# Mutations in an antibody Fv modelled against a diguanylate cyclase

A helical leucine, set among acidic and aromatic neighbours, is the most distinctive residue of this site on a diguanylate cyclase. The site spans helices and adjoining loops, and the binder was an antibody Fv. All structures and binding effects were computed, and none was measured.

Target sequence: MSAMSLSHYNLRADREKMALLKDFYCEFVGLKVGPRAALNSYGFWLYASDQAVLHLSEIRSGEQRQSELKTSFDHVAFNCVDSQAMQEKLQQAGIVYRLAEIPASEGFPTQQQIFFNDPLGNGIELNFV

Starting Fv: VH: QVQLVQSGGGVVQPGRSLKLSCLASGYTDNIYYMNWVKQRPGRGLEWIGRITPNDGEIHYNQDFKDRFTISRDKSKNTLYLQMNSLRPEDTAVYYCARRNFLLIPDWGQGTLVTVSS VL: DIQMTQSPSTLSASVGDRVTITCKASENLLKFLSWYQQKPGKAPKLLIYGISKLQTGVPSRFSGSGSGTDFTLTISSLQPDDFATYYCGQGLSLSLTFGQGTKVEVK

Structure prediction before any mutation:
């Protein structure tokens, strides 16, 4: 048996920081708050289309989370549409971002990318199709 | 250019009510948090509460929750602060402020409320 | 709530002085520290965001520095237009909090 697909990833924060993350991913990645399983913790599930790709969960009492600490984990990427519209949103909000392009090669089409960070310093890549 | 134009202040007697208005212009469907902030004469800035224009979620500073109500009229692009059971310590300048995710770039000109007998 | 503490509360200075104002937060703010200027009868005006980034139209004599919980606003050579009250504010939480303010007044 092997993995069939990526299900989701999770970010943990207190409720105030979680609210900021929720609104940020909805605005600048285009995710939507949707149904969440009945859990003992406070949180949100953020959907791309019909899949809850990002889970936000409340930290436990006394739990500490480092932000902007560099590790081998660099970013998560999302497939998006309309790079120009997203660049305008990021610019208007004063969010620093970097553009990149992967040239076409060996069965890989050209990819336009936008890189930026969420409010807690987690890396985001948007890929445009 | 974003502008926040405030109105609705004045002099009122203790125990009365007052409704402040904040008209926003120069932006459309951007997600921003609209806030009310109180400043008593010679004092600092005290957050009252916020509303998110998209989902309309409202959150209050606990000190104001029982007497003050935030609301909006989306069709007029206007934020309101309903102030009930006014007390002399409510005498202050009240600001509306537009926050994006990281900073507060836009403030209204402020509305003076004076509560005196 | 994230508590913000400024010092000093009042600072007397002359034109040309170097002015330093400090701000402490009750928790790590990452980059989400802003400075505001307020003149009598006016609304607060954003000067600096992201600890050290100047808002458009702010003179280069203003600078911000710091990290974590400790932050500094510096005016390198005070000008007549700079006599005002300055506030730090955190942007990490949606429940806004500000320092109590620092009044910079004529010596």
């Amino acid at each position: 048996m092997s993995a069939m697909s990526l299900s989701h990833y999770n970010l943990r924060a207190d409720r105030e920081k979680m609210a900021l993350l929720k609104d940020f991913y909805c605005e600048f990645v285009g995710l939507k708050v949707g149904p969440r399983a009945a859990l003992n913790s406070y949180g949100f599930w953020l959907y791309a289309s019909d899949q809850a790709v990002l889970h936000l969960s409340e930290i436990r009492s006394g739990e500490q989370r480092q932000s902007e600490l560099k590790t081998s984990f660099d970013h998560v990427a999302f497939n998006c549409v309309d790079s120009q519209a997203m660049q305008e949103k990021l610019q208007q909000a004063g969010i620093v971002y970097r553009l990149a392009e992967i040239p076409a090669s060996e069965g890989f089409p050209t990819q336009q990318q936008i890189f930026f960070n969420d409010p807690l310093g987690n890396g985001i890549e948007l890929n445009f199709v | 250019q974003v502008q926040l134009v405030q109105s609705g202040g004045g002099v009122v007697q203790p125990g009365r009510s007052l409704k402040l208005s904040c008209l926003a212009s120069g932006y459309t469907d951007n997600i921003y948090y609209m806030n009310w902030v109180k400043q008593r004469p010679g004092r600092g800035l005290e957050w009252i509460g916020r509303i998110t224009p998209n989902d309309g979620e409202i959150h209050y500073n606990q000190d104001f929750k029982d007497r003050f109500t935030i609301s909006r009229d989306k069709s007029k692009n206007t934020l309101y602060l309903q102030m009930n059971s006014l007390r002399p310590e409510d005498t202050a300048v009240y600001y509306c402020a537009r926050r994006n995710f990281l900073l507060i770039p836009d403030w209204g000109q402020g509305t003076l409320v004076t509560v005196s007998s | 709530d994230i508590q913000m503490t400024q010092s000093p509360s009042t600072l007397s200075a002359s034109v040309g002085d170097r002015v330093t104002i400090t701000c402490k937060a009750s928790e790590n703010l990452l980059k989400f520290l802003s400075w505001y200027q307020q003149k009598p009868g006016k609304a607060p005006k954003l000067l600096i965001y992201g600890i050290s980034k100047l808002q458009t139209g702010v003179p280069s004599r203003f600078s911000g520095s710091g990290s974590g919980t400790d932050f500094t606003l510096t005016i390198s050579s005070l000008q007549p237009d700079d006599f005002a009250t300055y506030y730090c504010g955190q942007g990490l939480s949606l429940s806004l909090t500000f320092g109590q303010g620092t009044k910079v007044e004529v010596k």

Binder residues carry the prefix H: (heavy chain) or L: (light chain), and target residues carry none. Numbering is sequential along each chain rather than by an antibody scheme.

In the starting model, H:Phe101 of CDR-H3 lay against that leucine, Leu20, and against Asp23, Phe24, Glu27 and Phe28. H:Tyr33 hydrogen-bonded to Asp23, while salt bridges joined H:Arg50 to Glu16 and L:Glu27 to Lys17. CDR-L3 also engaged Glu16, and CDR-L1 reached the loops bearing Ser67 and Pro119.

## Step 1. H:Asp55Ser/L:Leu30Ile

Given H:Asp55Ser/L:Leu30Ile, the model expected diminished binding, and the starting design remained the running best. H:Asp55 in CDR-H2 had formed a salt bridge with Lys22 while lying near the like-charged Asp23, so serine removed both an attraction and a repulsion. L:Leu30 in CDR-L1 had rested on Ser67, Glu68 and Leu120, where β-branched isoleucine may fit differently. The variant could not be placed reliably, leaving the cause unresolved.

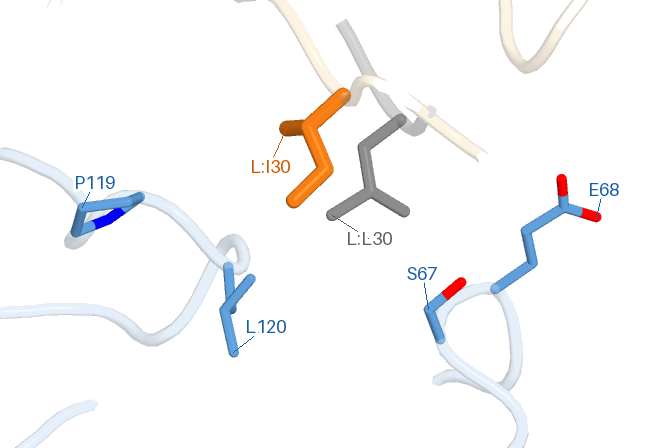
L:Leu30Ile beside Ser67, Glu68, Pro119 and Leu120, with the old side chain in gray, the new one in orange and target residues in blue. Dashes in these pictures mark polar contacts in a single prediction; the description keeps to bonds found in a majority of the models.

## Step 2. H:Leu103Ile/L:Leu30Asn

Predicted binding after H:Leu103Ile/L:Leu30Asn was better than that of the running best, and both mutations were carried forward. H:Leu103 in CDR-H3 had made no stable contact, whereas isoleucine reached Ala93. L:Asn30 still touched Leu120 and added hydrogen bonds to Ser67 and the Pro119 backbone, suggesting that a short amide suits these partly polar loops. Elsewhere, L:Phe32 gained contact with Asp118, L:Tyr49 with Gly94, and L:Leu92 with Pro119. Neither mutation could be credited alone.

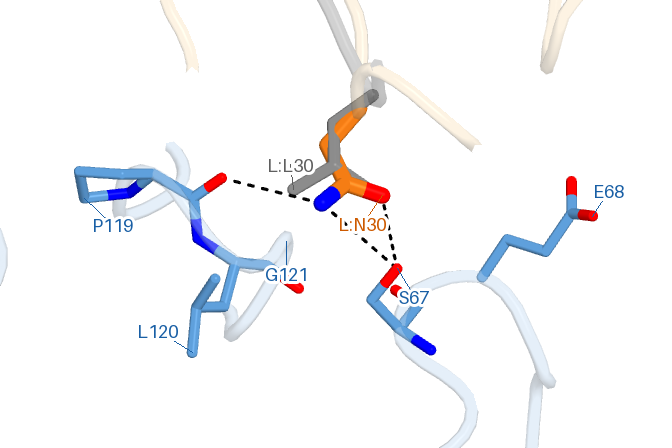
L:Leu30Asn near Ser67, Glu68, Pro119 and Leu120, with the old binder laid onto the new pose.

## Step 3. L:Asn28Lys/L:Gly91Ile/L:Leu94Phe

The binder was modified through L:Asn28Lys/L:Gly91Ile/L:Leu94Phe, and its predicted affinity fell sharply. The running best was kept. L:Asn28 had hydrogen-bonded to Glu68. In CDR-L3, L:Gly91 had grazed Leu20, while L:Leu94 had covered Ala19 and Leu20 and bonded to Glu16 through its backbone. Lysine could in principle pair with Glu68, but the larger CDR-L3 residues may have crowded the helix. No dependable pose emerged to test this.

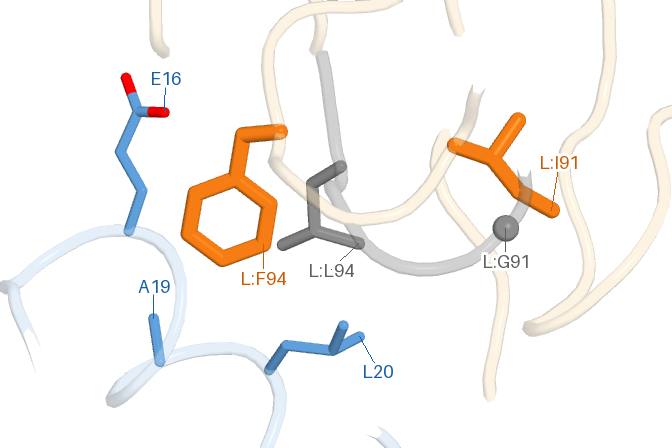
L:Leu94Phe and L:Gly91Ile beside Glu16, Ala19 and Leu20.

## Step 4. H:Leu102Tyr/L:Asn30Leu

Given H:Leu102Tyr/L:Asn30Leu, the model expected greatly diminished binding, and the variant was dropped. H:Leu102 in CDR-H3 had lain against Ile95, possibly with too little room for tyrosine. Restoring leucine at L:30 removed the amide that bonded to Ser67 and Pro119. The binding mode became uncertain, and because the starting design had accommodated L:Leu30, the reversion alone seemed an incomplete explanation.

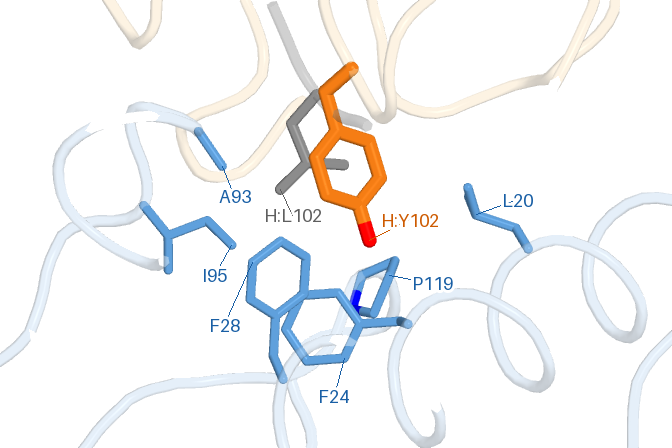
H:Leu102Tyr among Leu20, Phe24, Phe28, Ala93, Ile95 and Pro119.

## Step 5. H:Arg50Tyr/H:Phe101Tyr/L:Glu27Tyr

Predicted binding after H:Arg50Tyr/H:Phe101Tyr/L:Glu27Tyr was far worse than that of the running best, which stood. Neutral tyrosines could not reproduce the salt bridges from H:Arg50 to Glu16 and from L:Glu27 to Lys17. At H:101, a hydroxyl was added to a ring nestled against Leu20, Phe24 and Phe28, where burying a polar group could be costly. The model found no convincing placement, and any of these changes might have been responsible.

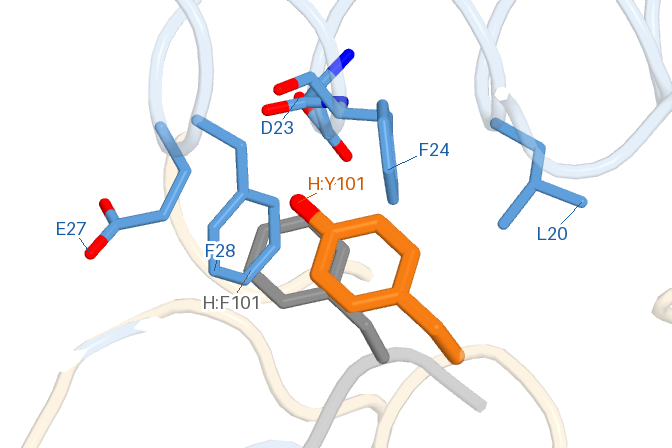
H:Phe101Tyr with Leu20, Asp23, Phe24, Glu27 and Phe28.

## Step 6. H:Leu102Ala/L:Asn30Tyr

With H:Leu102Ala/L:Asn30Tyr, the computed affinity for the target dropped steeply, and neither mutation was retained. Alanine shortened the side chain that had reached Ile95. Tyrosine replaced the compact amide between Ser67 and Pro119 with a ring unlikely to make the same hydrogen bonds. The complex was too uncertain for new contacts to be assigned.

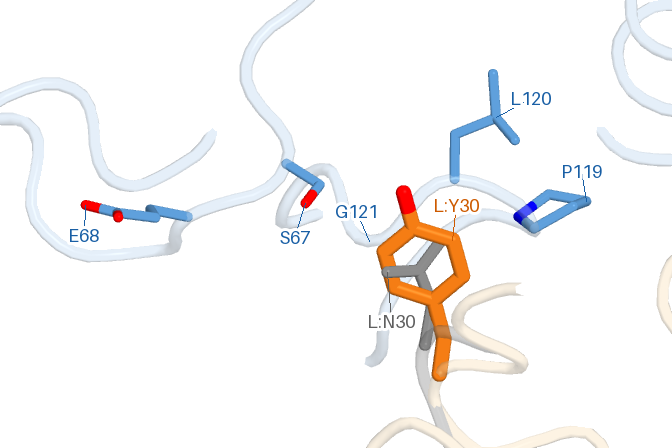
L:Asn30Tyr near Ser67, Glu68, Pro119, Leu120 and Gly121.

## Step 7. H:Phe101Trp/L:Ser93Gly

Given H:Phe101Trp/L:Ser93Gly, the model expected much weaker binding, so the running best was unchanged. L:Ser93 had only brushed Glu16 in the running best, whereas H:Phe101 had fitted broadly against the helix from Leu20 to Phe28. The larger indole may have overfilled that space, although glycine could also have loosened CDR-L3. No reliable pose was available to distinguish these explanations.

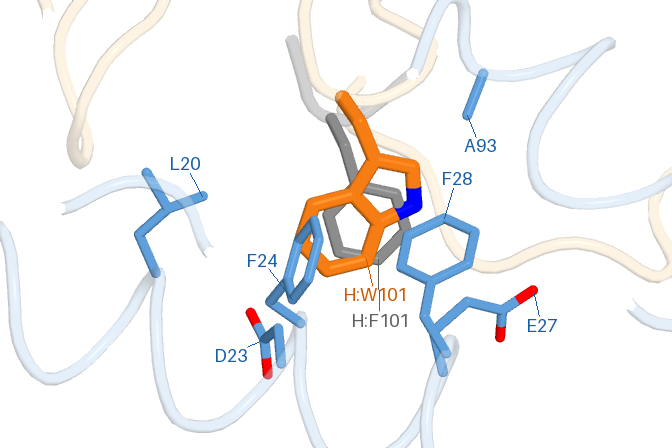
H:Phe101Trp among Leu20, Asp23, Phe24, Glu27, Phe28 and Ala93.

## Step 8. H:Leu102Ser/L:Asn30Leu/L:Tyr49Val

Modelled binding after H:Leu102Ser/L:Asn30Leu/L:Tyr49Val was far below that of the running best, and the variant was set aside without a credible pose. H:Leu102 and the framework residue L:Tyr49 had contacted Ile95 and Gly94, respectively, and both became smaller. L:30 again lost its hydrogen-bonding side chain. Support on several target loops was thus probably weakened at once.

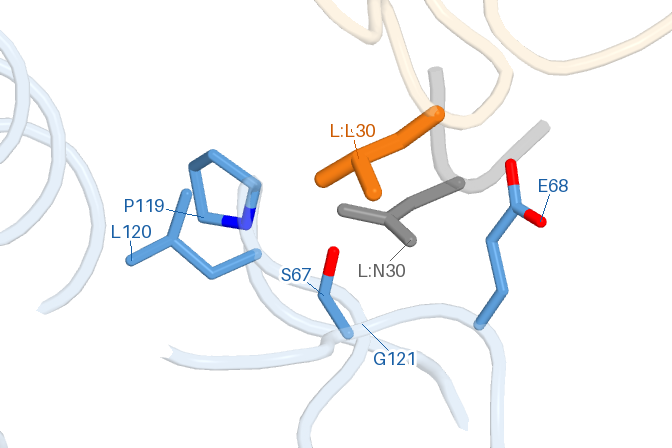
L:Asn30Leu near Ser67, Glu68, Pro119, Leu120 and Gly121.

## Step 9. H:Tyr33Asn/L:Phe32Tyr

The binder was altered through H:Tyr33Asn/L:Phe32Tyr, and its predicted affinity declined severely. The running best stayed in place. H:Tyr33 in CDR-H1 had both leaned on Asp23 and hydrogen-bonded to it, and asparagine was probably too short to do the same. L:Phe32 in CDR-L1 had lain against Asp118 and Pro119; tyrosine preserved its ring and added a hydroxyl. With the pose unsettled, the two effects could not be separated.

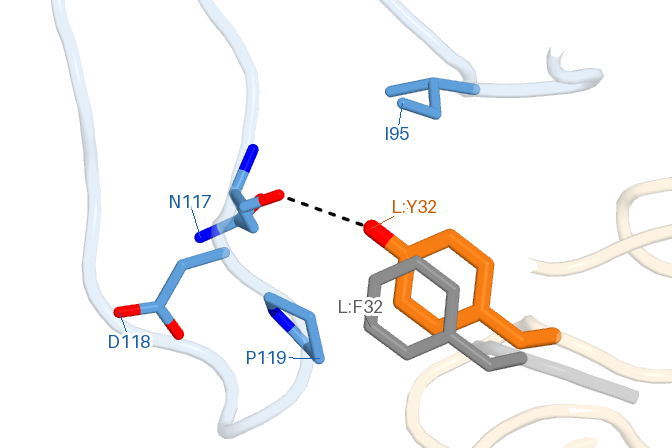
L:Phe32Tyr beside Ile95, Asn117, Asp118 and Pro119.

## Step 10. H:Asn30Thr/H:Ile31Asp/H:Leu102Ala

Given H:Asn30Thr/H:Ile31Asp/H:Leu102Ala, the model expected reduced binding, and none was carried forward. In CDR-H1, threonine lost the marginal contacts of H:Asn30 with Glu27 and Lys89. H:Ile31 had rested on Asp23 and Glu27, but aspartate only skimmed Glu27, plausibly because of charge repulsion.

H:Ala102 exchanged the Ile95 contact for a main-chain hydrogen bond with Ala93. H:Phe101 gained Ile95 but left Asp23 and Glu27, and the H:Arg50 salt bridge disappeared. Since a pose survived with H:Ala102 here, L:Asn30Tyr became the likelier cause of the disruption in step 6.

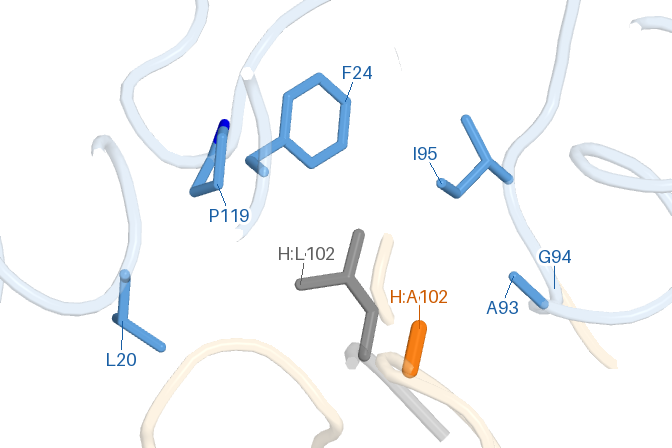
H:Leu102Ala near Leu20, Phe24, Ala93, Gly94, Ile95 and Pro119.

## Step 11. H:Ile31Phe/H:Arg50Ser/L:Asn30Gln

Predicted binding after H:Ile31Phe/H:Arg50Ser/L:Asn30Gln was worse than that of the running best, which was retained. H:Phe31 preserved the contacts with Asp23 and Glu27, but H:Ser50 had no lasting contact to replace the Glu16 salt bridge. L:Gln30 still touched Leu120 yet lost the bonds to Ser67 and Pro119, suggesting that the amide's reach mattered. H:Tyr33 gained Leu20, while H:Phe101 lost Glu27. The missing polar interactions offered a plausible joint explanation.

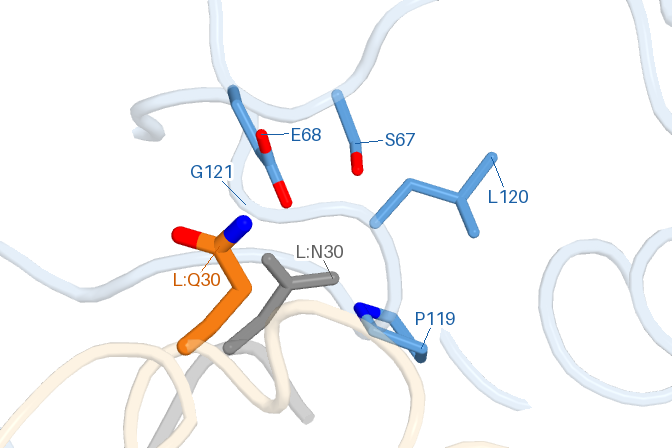
L:Asn30Gln near Ser67, Glu68, Pro119, Leu120 and Gly121.

## Step 12. L:Gly91Tyr/L:Ser93His

Through L:Gly91Tyr/L:Ser93His, the binder lost much of its computed affinity, and the running best stood. The original CDR-L3 residues had made only glancing contacts, L:Gly91 with Leu20 and L:Ser93 with Glu16. As in step 3, enlarging L:91 coincided with the loss of a well-defined pose. Glycine may be needed for clearance or loop shape, although it was never replaced alone.

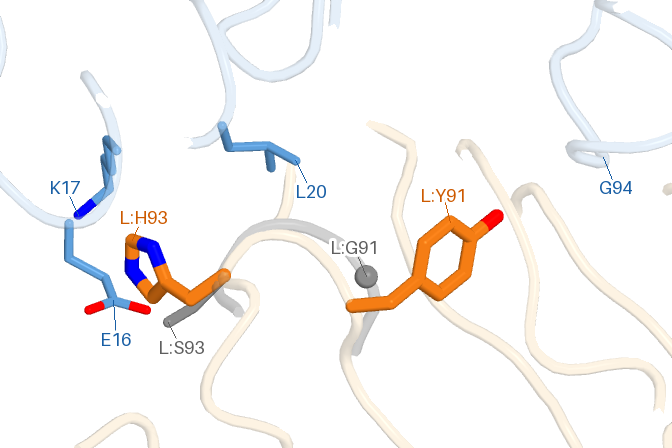
L:Ser93His and L:Gly91Tyr near Glu16, Lys17, Leu20 and Gly94, with the variant laid onto the earlier design's pose.

## Step 13. H:Phe101Tyr/L:Leu92Phe/L:Ser95Asn

Given H:Phe101Tyr/L:Leu92Phe/L:Ser95Asn, the model expected markedly poorer binding, and the variant was discarded. L:Leu92 had spanned Lys17, Pro119 and Leu120, and L:Ser95 had hydrogen-bonded to Glu16 through both backbone and side chain. Larger residues may have disturbed either fit, while H:Tyr101 again brought a hydroxyl to the Leu20 and Phe24 patch. As with the other H:Phe101 replacements, no trustworthy pose resulted.

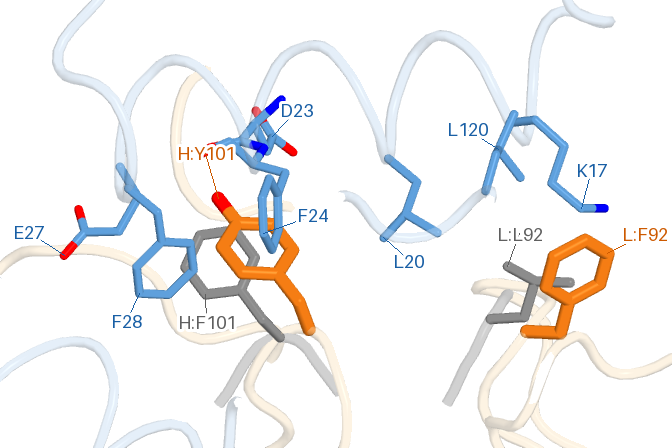
H:Phe101Tyr and L:Leu92Phe with Lys17, Leu20, Asp23, Phe24, Glu27, Phe28 and Leu120.

## Step 14. H:Asn100Gly/L:Lys31Gln/L:Phe32Tyr

Predicted binding after H:Asn100Gly/L:Lys31Gln/L:Phe32Tyr was far better than that of the running best, and all three mutations were adopted. H:Gly100 gave up the contact of asparagine with Ala93, and neither lysine nor glutamine at L:31 engaged the target steadily. L:Tyr32 kept Pro119 and exchanged Asp118 for Leu20, while H:Leu102 left Ile95.

These contacts did not explain so large a gain; glycine may have relaxed CDR-H3, but no mutation was isolated. The presence of L:Tyr32 here pointed to H:Tyr33Asn as the more probable liability in step 9.

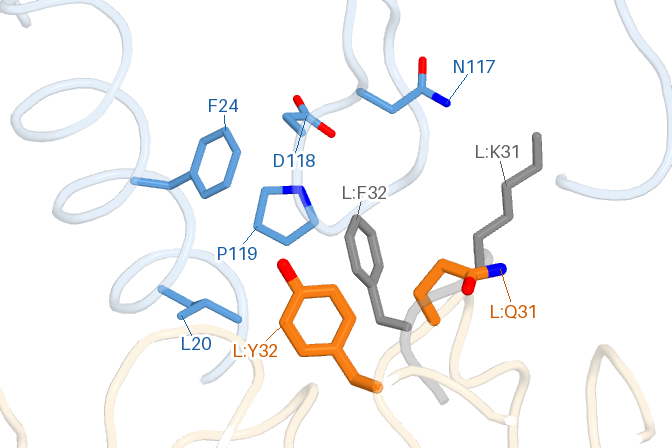
L:Phe32Tyr and L:Lys31Gln near Leu20, Phe24, Asn117, Asp118 and Pro119.

## Overall best design

The design from step 14 was the best overall. It carried H:Asn100Gly/H:Leu103Ile/L:Leu30Asn/L:Lys31Gln/L:Phe32Tyr and was predicted to bind far better than the start, although its interface was modelled with only moderate confidence.

Final Fv: VH: QVQLVQSGGGVVQPGRSLKLSCLASGYTDNIYYMNWVKQRPGRGLEWIGRITPNDGEIHYNQDFKDRFTISRDKSKNTLYLQMNSLRPEDTAVYYCARRGFLIIPDWGQGTLVTVSS VL: DIQMTQSPSTLSASVGDRVTITCKASENLNQYLSWYQQKPGKAPKLLIYGISKLQTGVPSRFSGSGSGTDFTLTISSLQPDDFATYYCGQGLSLSLTFGQGTKVEVK

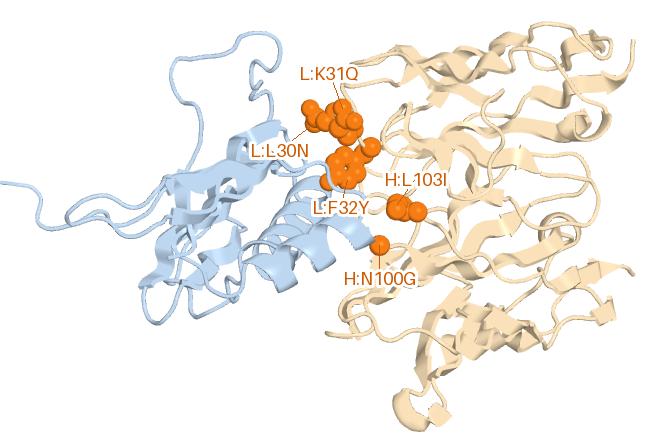
The whole final complex, with the target in pale blue, the binder in pale orange and side chains differing from the start as orange spheres.

## What the predictions favored at this site

The predictions favored hydrophobic coverage of Leu20, with phenylalanine at H:101 extending to Phe24 and Phe28, leucine at L:94, and tyrosine at L:32 also meeting Pro119. Around this core, complementary polar groups were preferred: H:Arg50 and L:Ser95 for Glu16, L:Glu27 for Lys17, and H:Tyr33 for Asp23. On the loops, the short amide of L:Asn30 bonded to the Pro119 backbone, L:Leu92 covered Pro119 and Leu120, and H:Leu102 and L:Tyr49 met Gly94. Glycine at H:100 accompanied the largest predicted gain.

Because mutations were always combined, the cautions remained inferences. The predictions argued against larger rings at H:101, added bulk in CDR-L3 (especially at L:91), longer or purely hydrophobic residues at L:30, an acid at H:31 facing Asp23 and Glu27, and removal of the binder's partners for Glu16 or Asp23.